User: The target is methylated-DNA-protein-cysteine S-methyltransferase from Actinomycetes.

Target sequence: MTDTLETPSTPSTSTPGTSTPKDGVGLWTTVSTPDGAFTVVADTDGIILASGWTDTPEYLVALVHRDLRPHDLRGPAELGRTPELTTITEAVEAYYADDFGPAAAQPVVQRSGPFIEKAWAALRGVTAGTAVTYTELAERAGEPAAIRAAASACARNAAALFVPCHRVLRRDGSLGGFRYGLDIKRSLLDRETPDQEVPLPDAG

Starting nanobody, numbered sequentially rather than by an antibody scheme: EVQLVESGGGLVQPGRSLTLSCAASGFLIIIYAMGWYRQAPGKQRELVAAIQYDEIKYADSVKGRFTISRDNAKNSIYLQMNSLRPEDTALYYCAAKNKRRGTQYWGQGTQVTVSS

Modelled complex:
């Protein structure tokens, strides 16, 4: 009797209320954006597992922690319209229409060690139009000295855009790194910079 | 309430140094294109130095003498001006630019006068 081997192929009621839909199935779709194709992978509850500027969902699945990783990908040809993906794709479209709230609100699940998970949670609090340094991220994640681990959290982030590691810069204000290239990091940051009317200086 | 406040201007002799400061409030400078501009009497306002991310740019007339820097913790930029010349006399402005849209914030300026 093994509760870790998933029970759907055996006579069992060991899985409360489910027969393993979350552990096996990833829903994916691709959205065309000004930064290129953007792909999202979510579970059947619509919780984002991975996302990024690629047209290759398998690349994203490889970034997902093995305990969350789907084995069966269902994309646009299989799904038609699903409410789980519609909310996410509308959030991406809203982002590129300069409405950053919907993307910030999307549910995400990622797994790693305790510090990296705290860093990802802290990243969710870095709003569009702001940025933090790697040092500040480490501090917000509860370990001010762990700057290299904060950089690792950014590098290991599977859910780009929704966990906004692009908003992390080096202390001197330089870009640092970004999985999808510095051109895209710059594009996202420039898009998020507030577009407000500039007060003119007084003449005197 | 966006504000840029310059300080550090004054009267100095040729060959001396000054440091200008610009403190920003109402926005975070780390993602803006920040810059120093100057306007001498009878001349148009010109770029002196700019910084954004990894990119720094200087006007040819100040290269090697002036240094722009950024302190994100104090939400401020600085202009270290060495080997000052009478032609550096101008009203110096701090600016923050939205590179995508061209929207700009400007300070009121600080006067630098280089004279015997």
């Amino acid at each position: 009797m093994t509760d870790t081997l998933e029970t759907p192929s055996t006579p069992s009621t060991s899985t409360p209320g489910t027969s393993t839909p979350k552990d096996g199935v990833g829903l994916w779709t691709t959205v065309s954006t000004p930064d290129g194709a953007f792909t999202v992978v979510a579970d059947t509850d619509g919780i984002i597992l991975a996302s990024g500027w690629t047209d290759t969902p398998e690349y994203l699945v490889a970034l997902v922690h093995r305990d969350l990783r789907p084995h069966d990908l269902r994309g646009p040809a299989e799904l038609g319209r699903t409410p789980e993906l519609t909310t996410i794709t509308e959030a991406v479209e809203a982002y590129y229409a300069d409405d950053f709230g919907p993307a910030a609100a999307q549910p995400v699940v990622q797994r790693s060690g305790p510090f990296i998970e705290k860093a990802w949670a802290a990243l969710r609090g870095v709003t569009a139009g702001t940025a933090v340094t790697y040092t500040e991220l480490a501090e917000r994640a509860g370990e001010p000295a762990a700057i290299r681990a904060a950089a690792s959290a950014c590098a290991r982030n599977a859910a780009a855009l929704f966990v906004p590691c692009h908003r992390v810069l080096r202390r001197d204000g330089s870009l640092g790194g970004f999985r999808y290239g510095l051109d895209i990091k710059r594009s996202l940051l420039d898009r998020e910079t507030p577009d407000q009317e500039v007060p003119l200086p007084d003449a005197g | 309430e966006v504000q840029l406040v310059e300080s550090g201007g004054g009267l100095v002799q040729p060959g001396r140094s000054l440091t200008l400061s610009c403190a920003a409030s109402g926005f975070l400078i780390i993602i803006y294109a920040m810059g120093w501009y100057r306007q001498a009497p009878g001349k148009q306002r010109e770029l002196v130095a700019a910084i954004q991310y990894d990119e720094i740019k200087y006007a040819d007339s100040v290269k090697g003498r002036f240094t722009i820097s950024r302190d994100n913790a104090k939400n401020s930029i600085y202009l270290q001006m060495n080997s000052l010349r009478p032609e550096d006399t101008a009203l110096y402005y701090c600016a923050a630019k939205n590179k995508r849209r061209g929207t700009q914030y400007w300070g009121q300026g600080t006067q630098v006068t280089v004279s015997s």

All structures here are modeled, so every effect on binding is a prediction, not a measurement.

What does Q52K in the nanobody's CDR2 do?

Reply: Q52K is computed to be unfavorable. Q52 only grazes target D190, and the mutant cannot be placed reliably, so contacts do not explain the result. The starting sequence remains the working design.

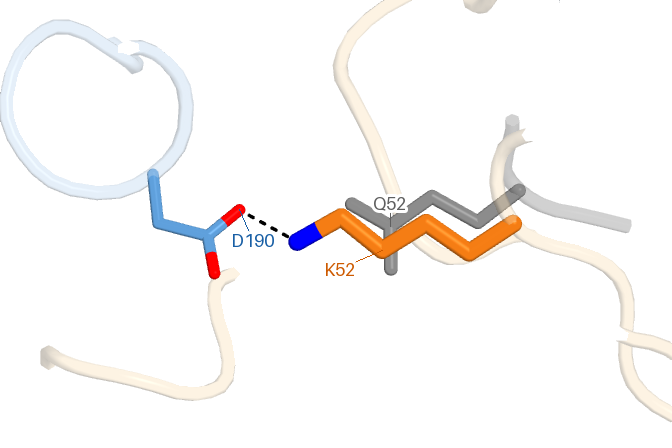
Q52K beside target D190, with the old side chain gray, the new one orange and target residues blue. Throughout, dashed lines are the polar contacts of just the one model drawn; the text counts only contacts that most of the models share.

User: What about I31Q in CDR1?

Reply: I31Q is computed to be strongly unfavorable, so I31 stays. The isoleucine rests against target G129 and T193. The mutant's placement is uncertain, but a polar amide may be a poor substitute for that nonpolar contact.

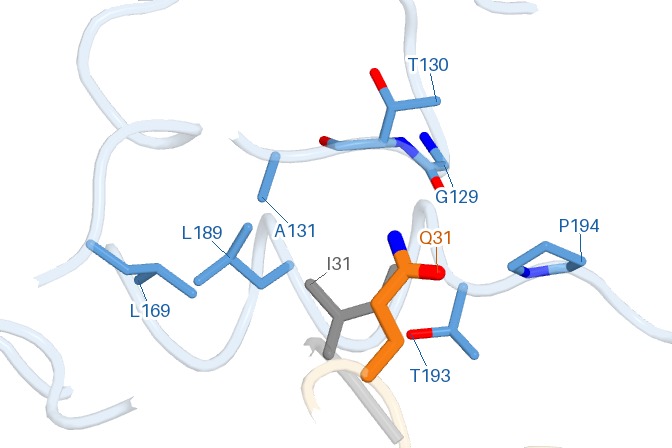
I31Q among target residues including G129, T130 and T193.

User: How does Q104V in CDR3 fare?

Reply: This substitution is computed to be favorable and enters the working design. Q104 just brushes target V198, and valine makes no lasting target contact. Elsewhere, binder D54 loses its hydrogen bond to target S174, and binder N98 stops packing against target T193. These changes offer no clear reason for the gain.

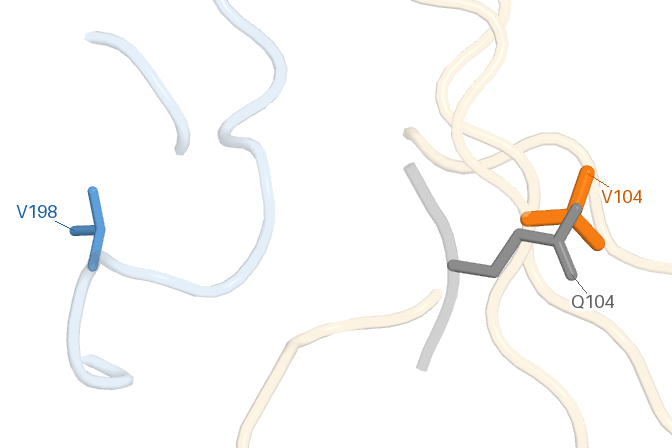
Q104V with target V198.

User: What does Q52K do with V104 in place?

Reply: Here Q52K is computed to be strongly unfavorable and is not kept. In the working design, Q52 hydrogen-bonds to target D190. Losing that bond may matter, though the mutant has no dependable pose to show what replaces it.

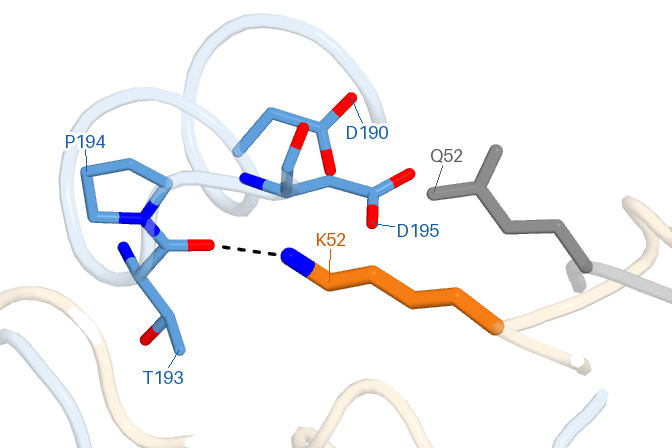
Q52K with target D190, T193, P194 and D195.

User: And I31L?

Reply: I31L is computed to be favorable and is carried forward. Isoleucine touches target G129 and T193, whereas leucine touches G129 and T130. Taken with I31Q, this suggests that these target loops prefer a hydrophobic side chain, with leucine's branching fitting better.

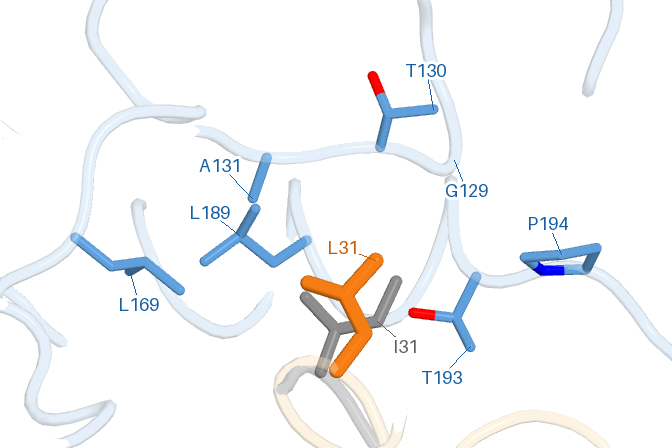
I31L with nearby target residues, including G129, T130 and T193.

User: What happens to Q52K alongside L31 and V104?

Reply: The mutant is computed to be strongly unfavorable, so Q52 stays. Lysine replaces the hydrogen bond to target D190 with a salt bridge to the same residue. Pairing opposite charges does not guarantee a gain: accommodating a longer side chain and stripping water from its charge may cost more than the bridge returns.

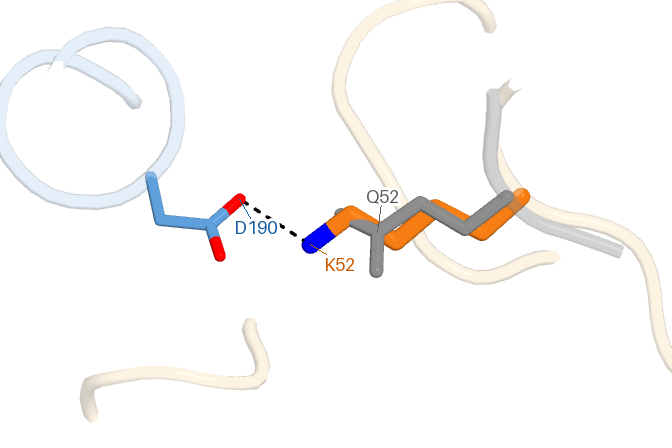
Q52K and target D190.

User: What about L28Q in CDR1?

Reply: Computed to be favorable, L28Q joins the working design. L28 has no consistent target contact at this stage, while glutamine hydrogen-bonds to the backbone of target A131. Binder L31 also gains contact with A131. The benefit plausibly comes from turning an idle hydrophobic side chain into a polar anchor.

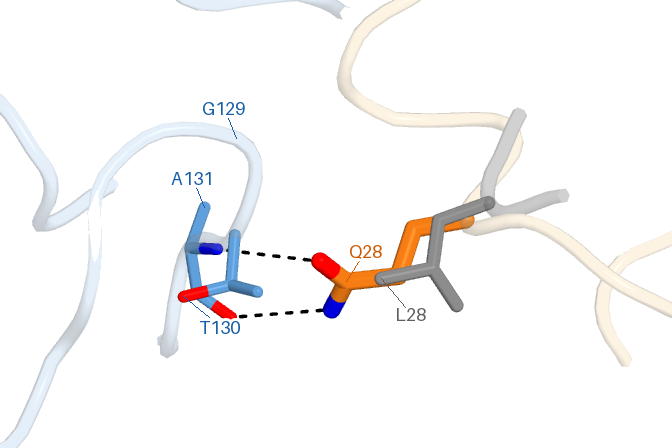
L28Q with target G129, T130 and A131.

User: How does Y53V in CDR2 compare?

Reply: Y53V is computed to be strongly unfavorable and is set aside. Tyrosine lies against target L175, R186 and L189 and hydrogen-bonds to D190. Valine instead meets target G173 and S174 in a shifted pose, probably because it is too short to reach the helix.

Binder D54 loses its hold on target S174 and L175, and binder V2 leaves target Q196. Binder K99 also approaches the like-charged target R186. A new salt bridge from binder R101 to target D195 apparently cannot compensate.

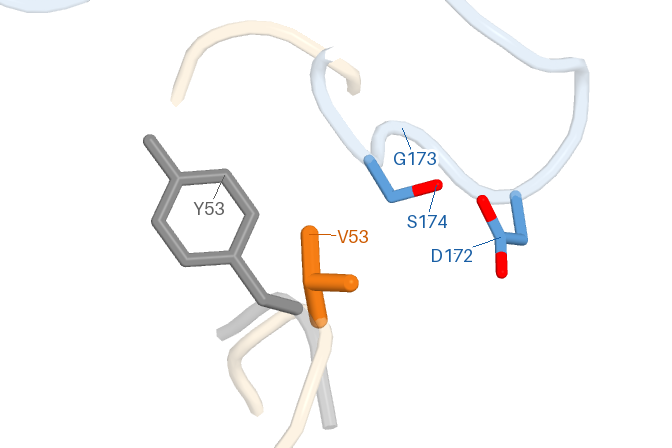
Y53V with target D172, G173 and S174, the old binder overlaid on the new pose.

User: What does D54L do next door?

Reply: D54L is computed to be strongly unfavorable, leaving the working design unchanged. Aspartate sits against target S174 and hydrogen-bonds to the backbone of L175. Leucine keeps the S174 contact, but its side chain cannot form that bond. The binder shifts, and its framework residue R70 loses contact with target G173.

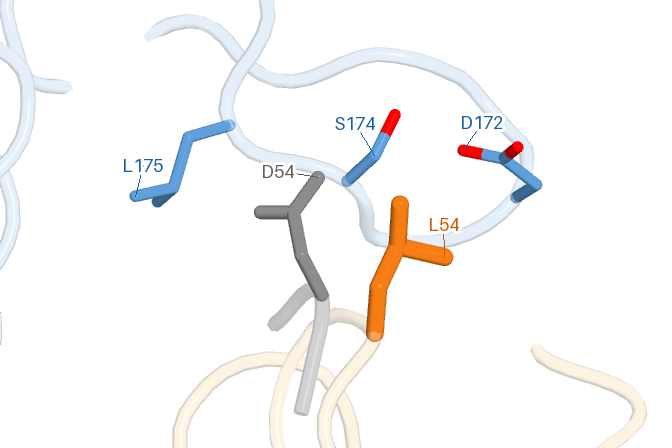
D54L with target D172, S174 and L175.

User: And D54I?

Reply: It too is computed to be strongly unfavorable, so D54 stays. Isoleucine touches target S174 without bonding to L175, and the pose moves. Binder L31 and R70 lose their packing against target A131 and G173, respectively, although binder E55 gains a salt bridge to target R186. Both mutants suggest that aspartate's bond to the target backbone helps position the nanobody.

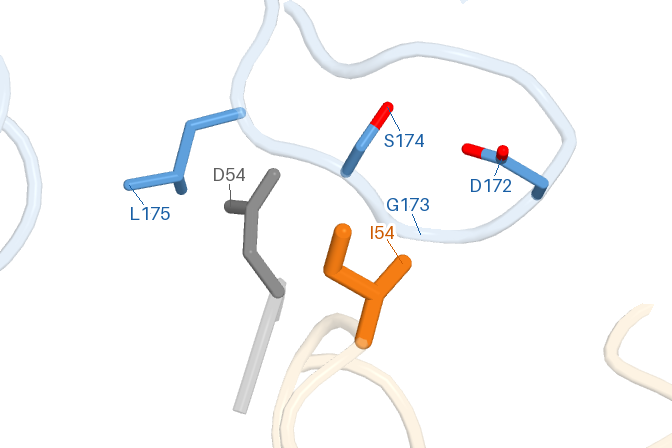
D54I with target D172, G173, S174 and L175.

User: What is the effect of T103Y in CDR3?

Reply: The effect is computed to be unfavorable, and T103 is retained. Threonine both touches and hydrogen-bonds to target D195, while tyrosine only touches it. Binder R101 gains a salt bridge to D195, but a hydroxyl on a short side chain seems to suit this spot better.

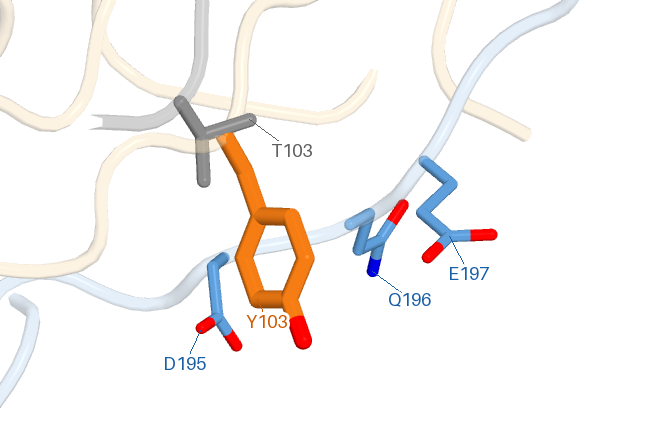
T103Y with target D195, Q196 and E197.

User: What about Y53N?

Reply: Y53N is computed to be strongly unfavorable, so Y53 stays. No reliable pose emerges, leaving the new contacts unknown. Since neither nonpolar valine nor polar asparagine can stand in, the site probably needs tyrosine's combination of reach, a ring against target L175, R186 and L189, and a hydroxyl for D190.

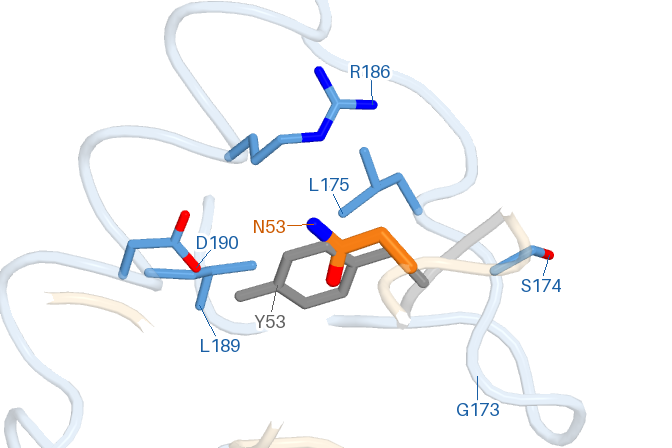
Y53N overlaid on the earlier design's pose, with target residues including L175, R186, L189 and D190.

User: How does R101S in CDR3 fare?

Reply: R101S is computed to be roughly neutral, and the working design keeps R101. Arginine forms a salt bridge with target D98, hydrogen-bonds to the R191 backbone and touches D195. Serine trades these for a hydrogen bond to D195, while binder E55 gains a salt bridge to target R186. The gains may offset the losses.

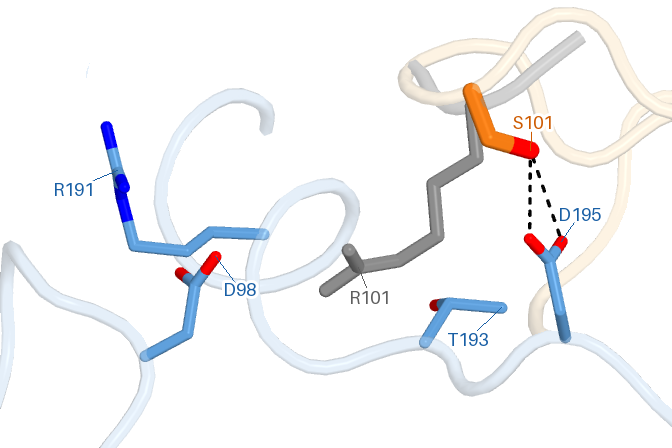
R101S with target D98, R191, T193 and D195.

User: What does I30V in CDR1 do?

Reply: I30V is computed to be favorable and is adopted. Valine is one carbon smaller but keeps the contacts with target L169 and G173. Binder F27 now touches target Q196 and binder E55 pairs with target R186, while binder L31 loses target A131. The smaller side chain may let its neighbors settle differently, but its own contacts do not explain the gain.

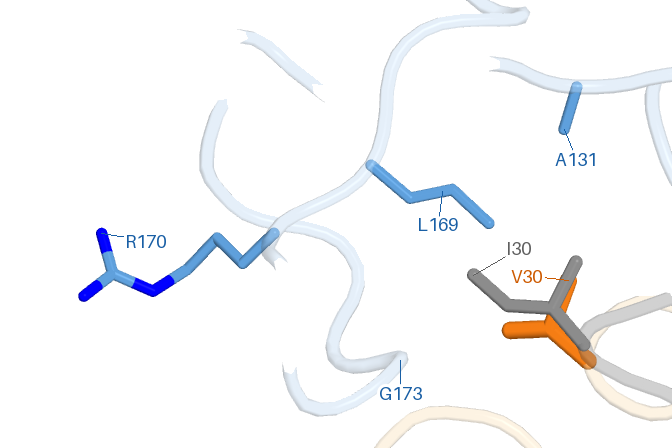
I30V with target A131, L169, R170 and G173.

User: And R101Y?

Reply: This mutant is computed to be unfavorable, so R101 stays. Tyrosine keeps the contact with target D195 but loses the salt bridge to target D98, and binder N98 loses its hydrogen bond to D195. Serine gives up the same bridge without a clear penalty, so the cost may lie in tyrosine's bulk or poorer hydrogen bonding around D195.

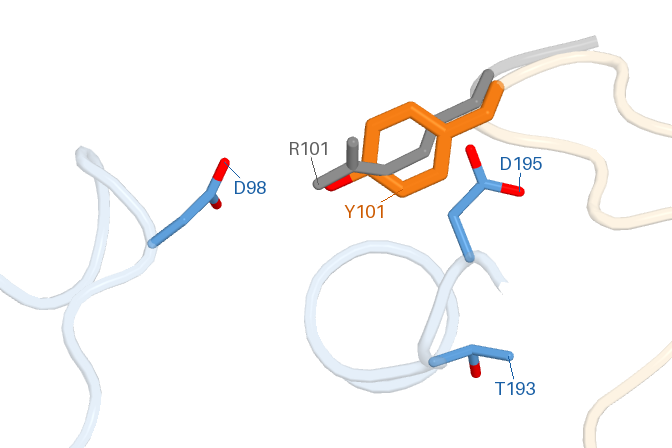
R101Y with target D98, T193 and D195.

User: Which design is best overall?

Reply: The nanobody carrying L28Q, I30V, I31L and Q104V is computed to be far more favorable than the start, and its interface is modeled with confidence.

Its sequence: EVQLVESGGGLVQPGRSLTLSCAASGFQIVLYAMGWYRQAPGKQRELVAAIQYDEIKYADSVKGRFTISRDNAKNSIYLQMNSLRPEDTALYYCAAKNKRRGTVYWGQGTQVTVSS

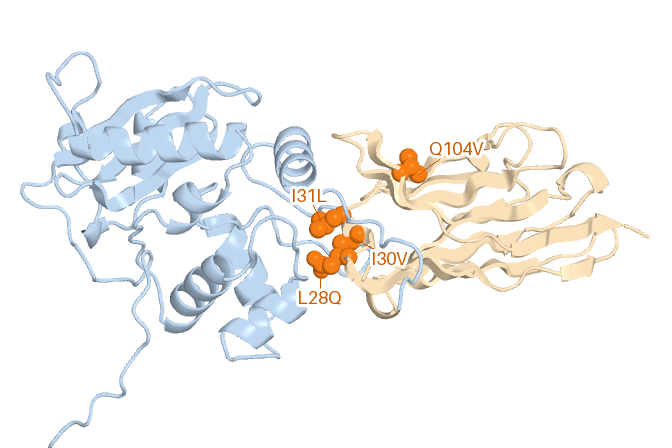
The final complex, with the target pale blue, the binder pale orange and the side chains of L28Q, I30V, I31L and Q104V as orange spheres.

User: What does this target want from a binder?

Reply: The predictions favor a CDR2 with tyrosine at 53 to span target L175, R186, L189 and D190, aspartate at 54 for the target's L175 backbone, and neutral glutamine at 52 for target D190.

In CDR1, they favor a hydrogen-bonding side chain at 28 for the target's A131 backbone, a compact hydrophobic one at 30 against target L169 and G173, and leucine at 31 against target T130. In CDR3, small, polar T103 suits target D195, position 101 accepts arginine or serine, and V104 is preferred without an evident contact.

They argue against lysine at binder position 52, small replacements at 53, hydrophobic residues at 54, glutamine at 31 and bulky tyrosine at 101 or 103.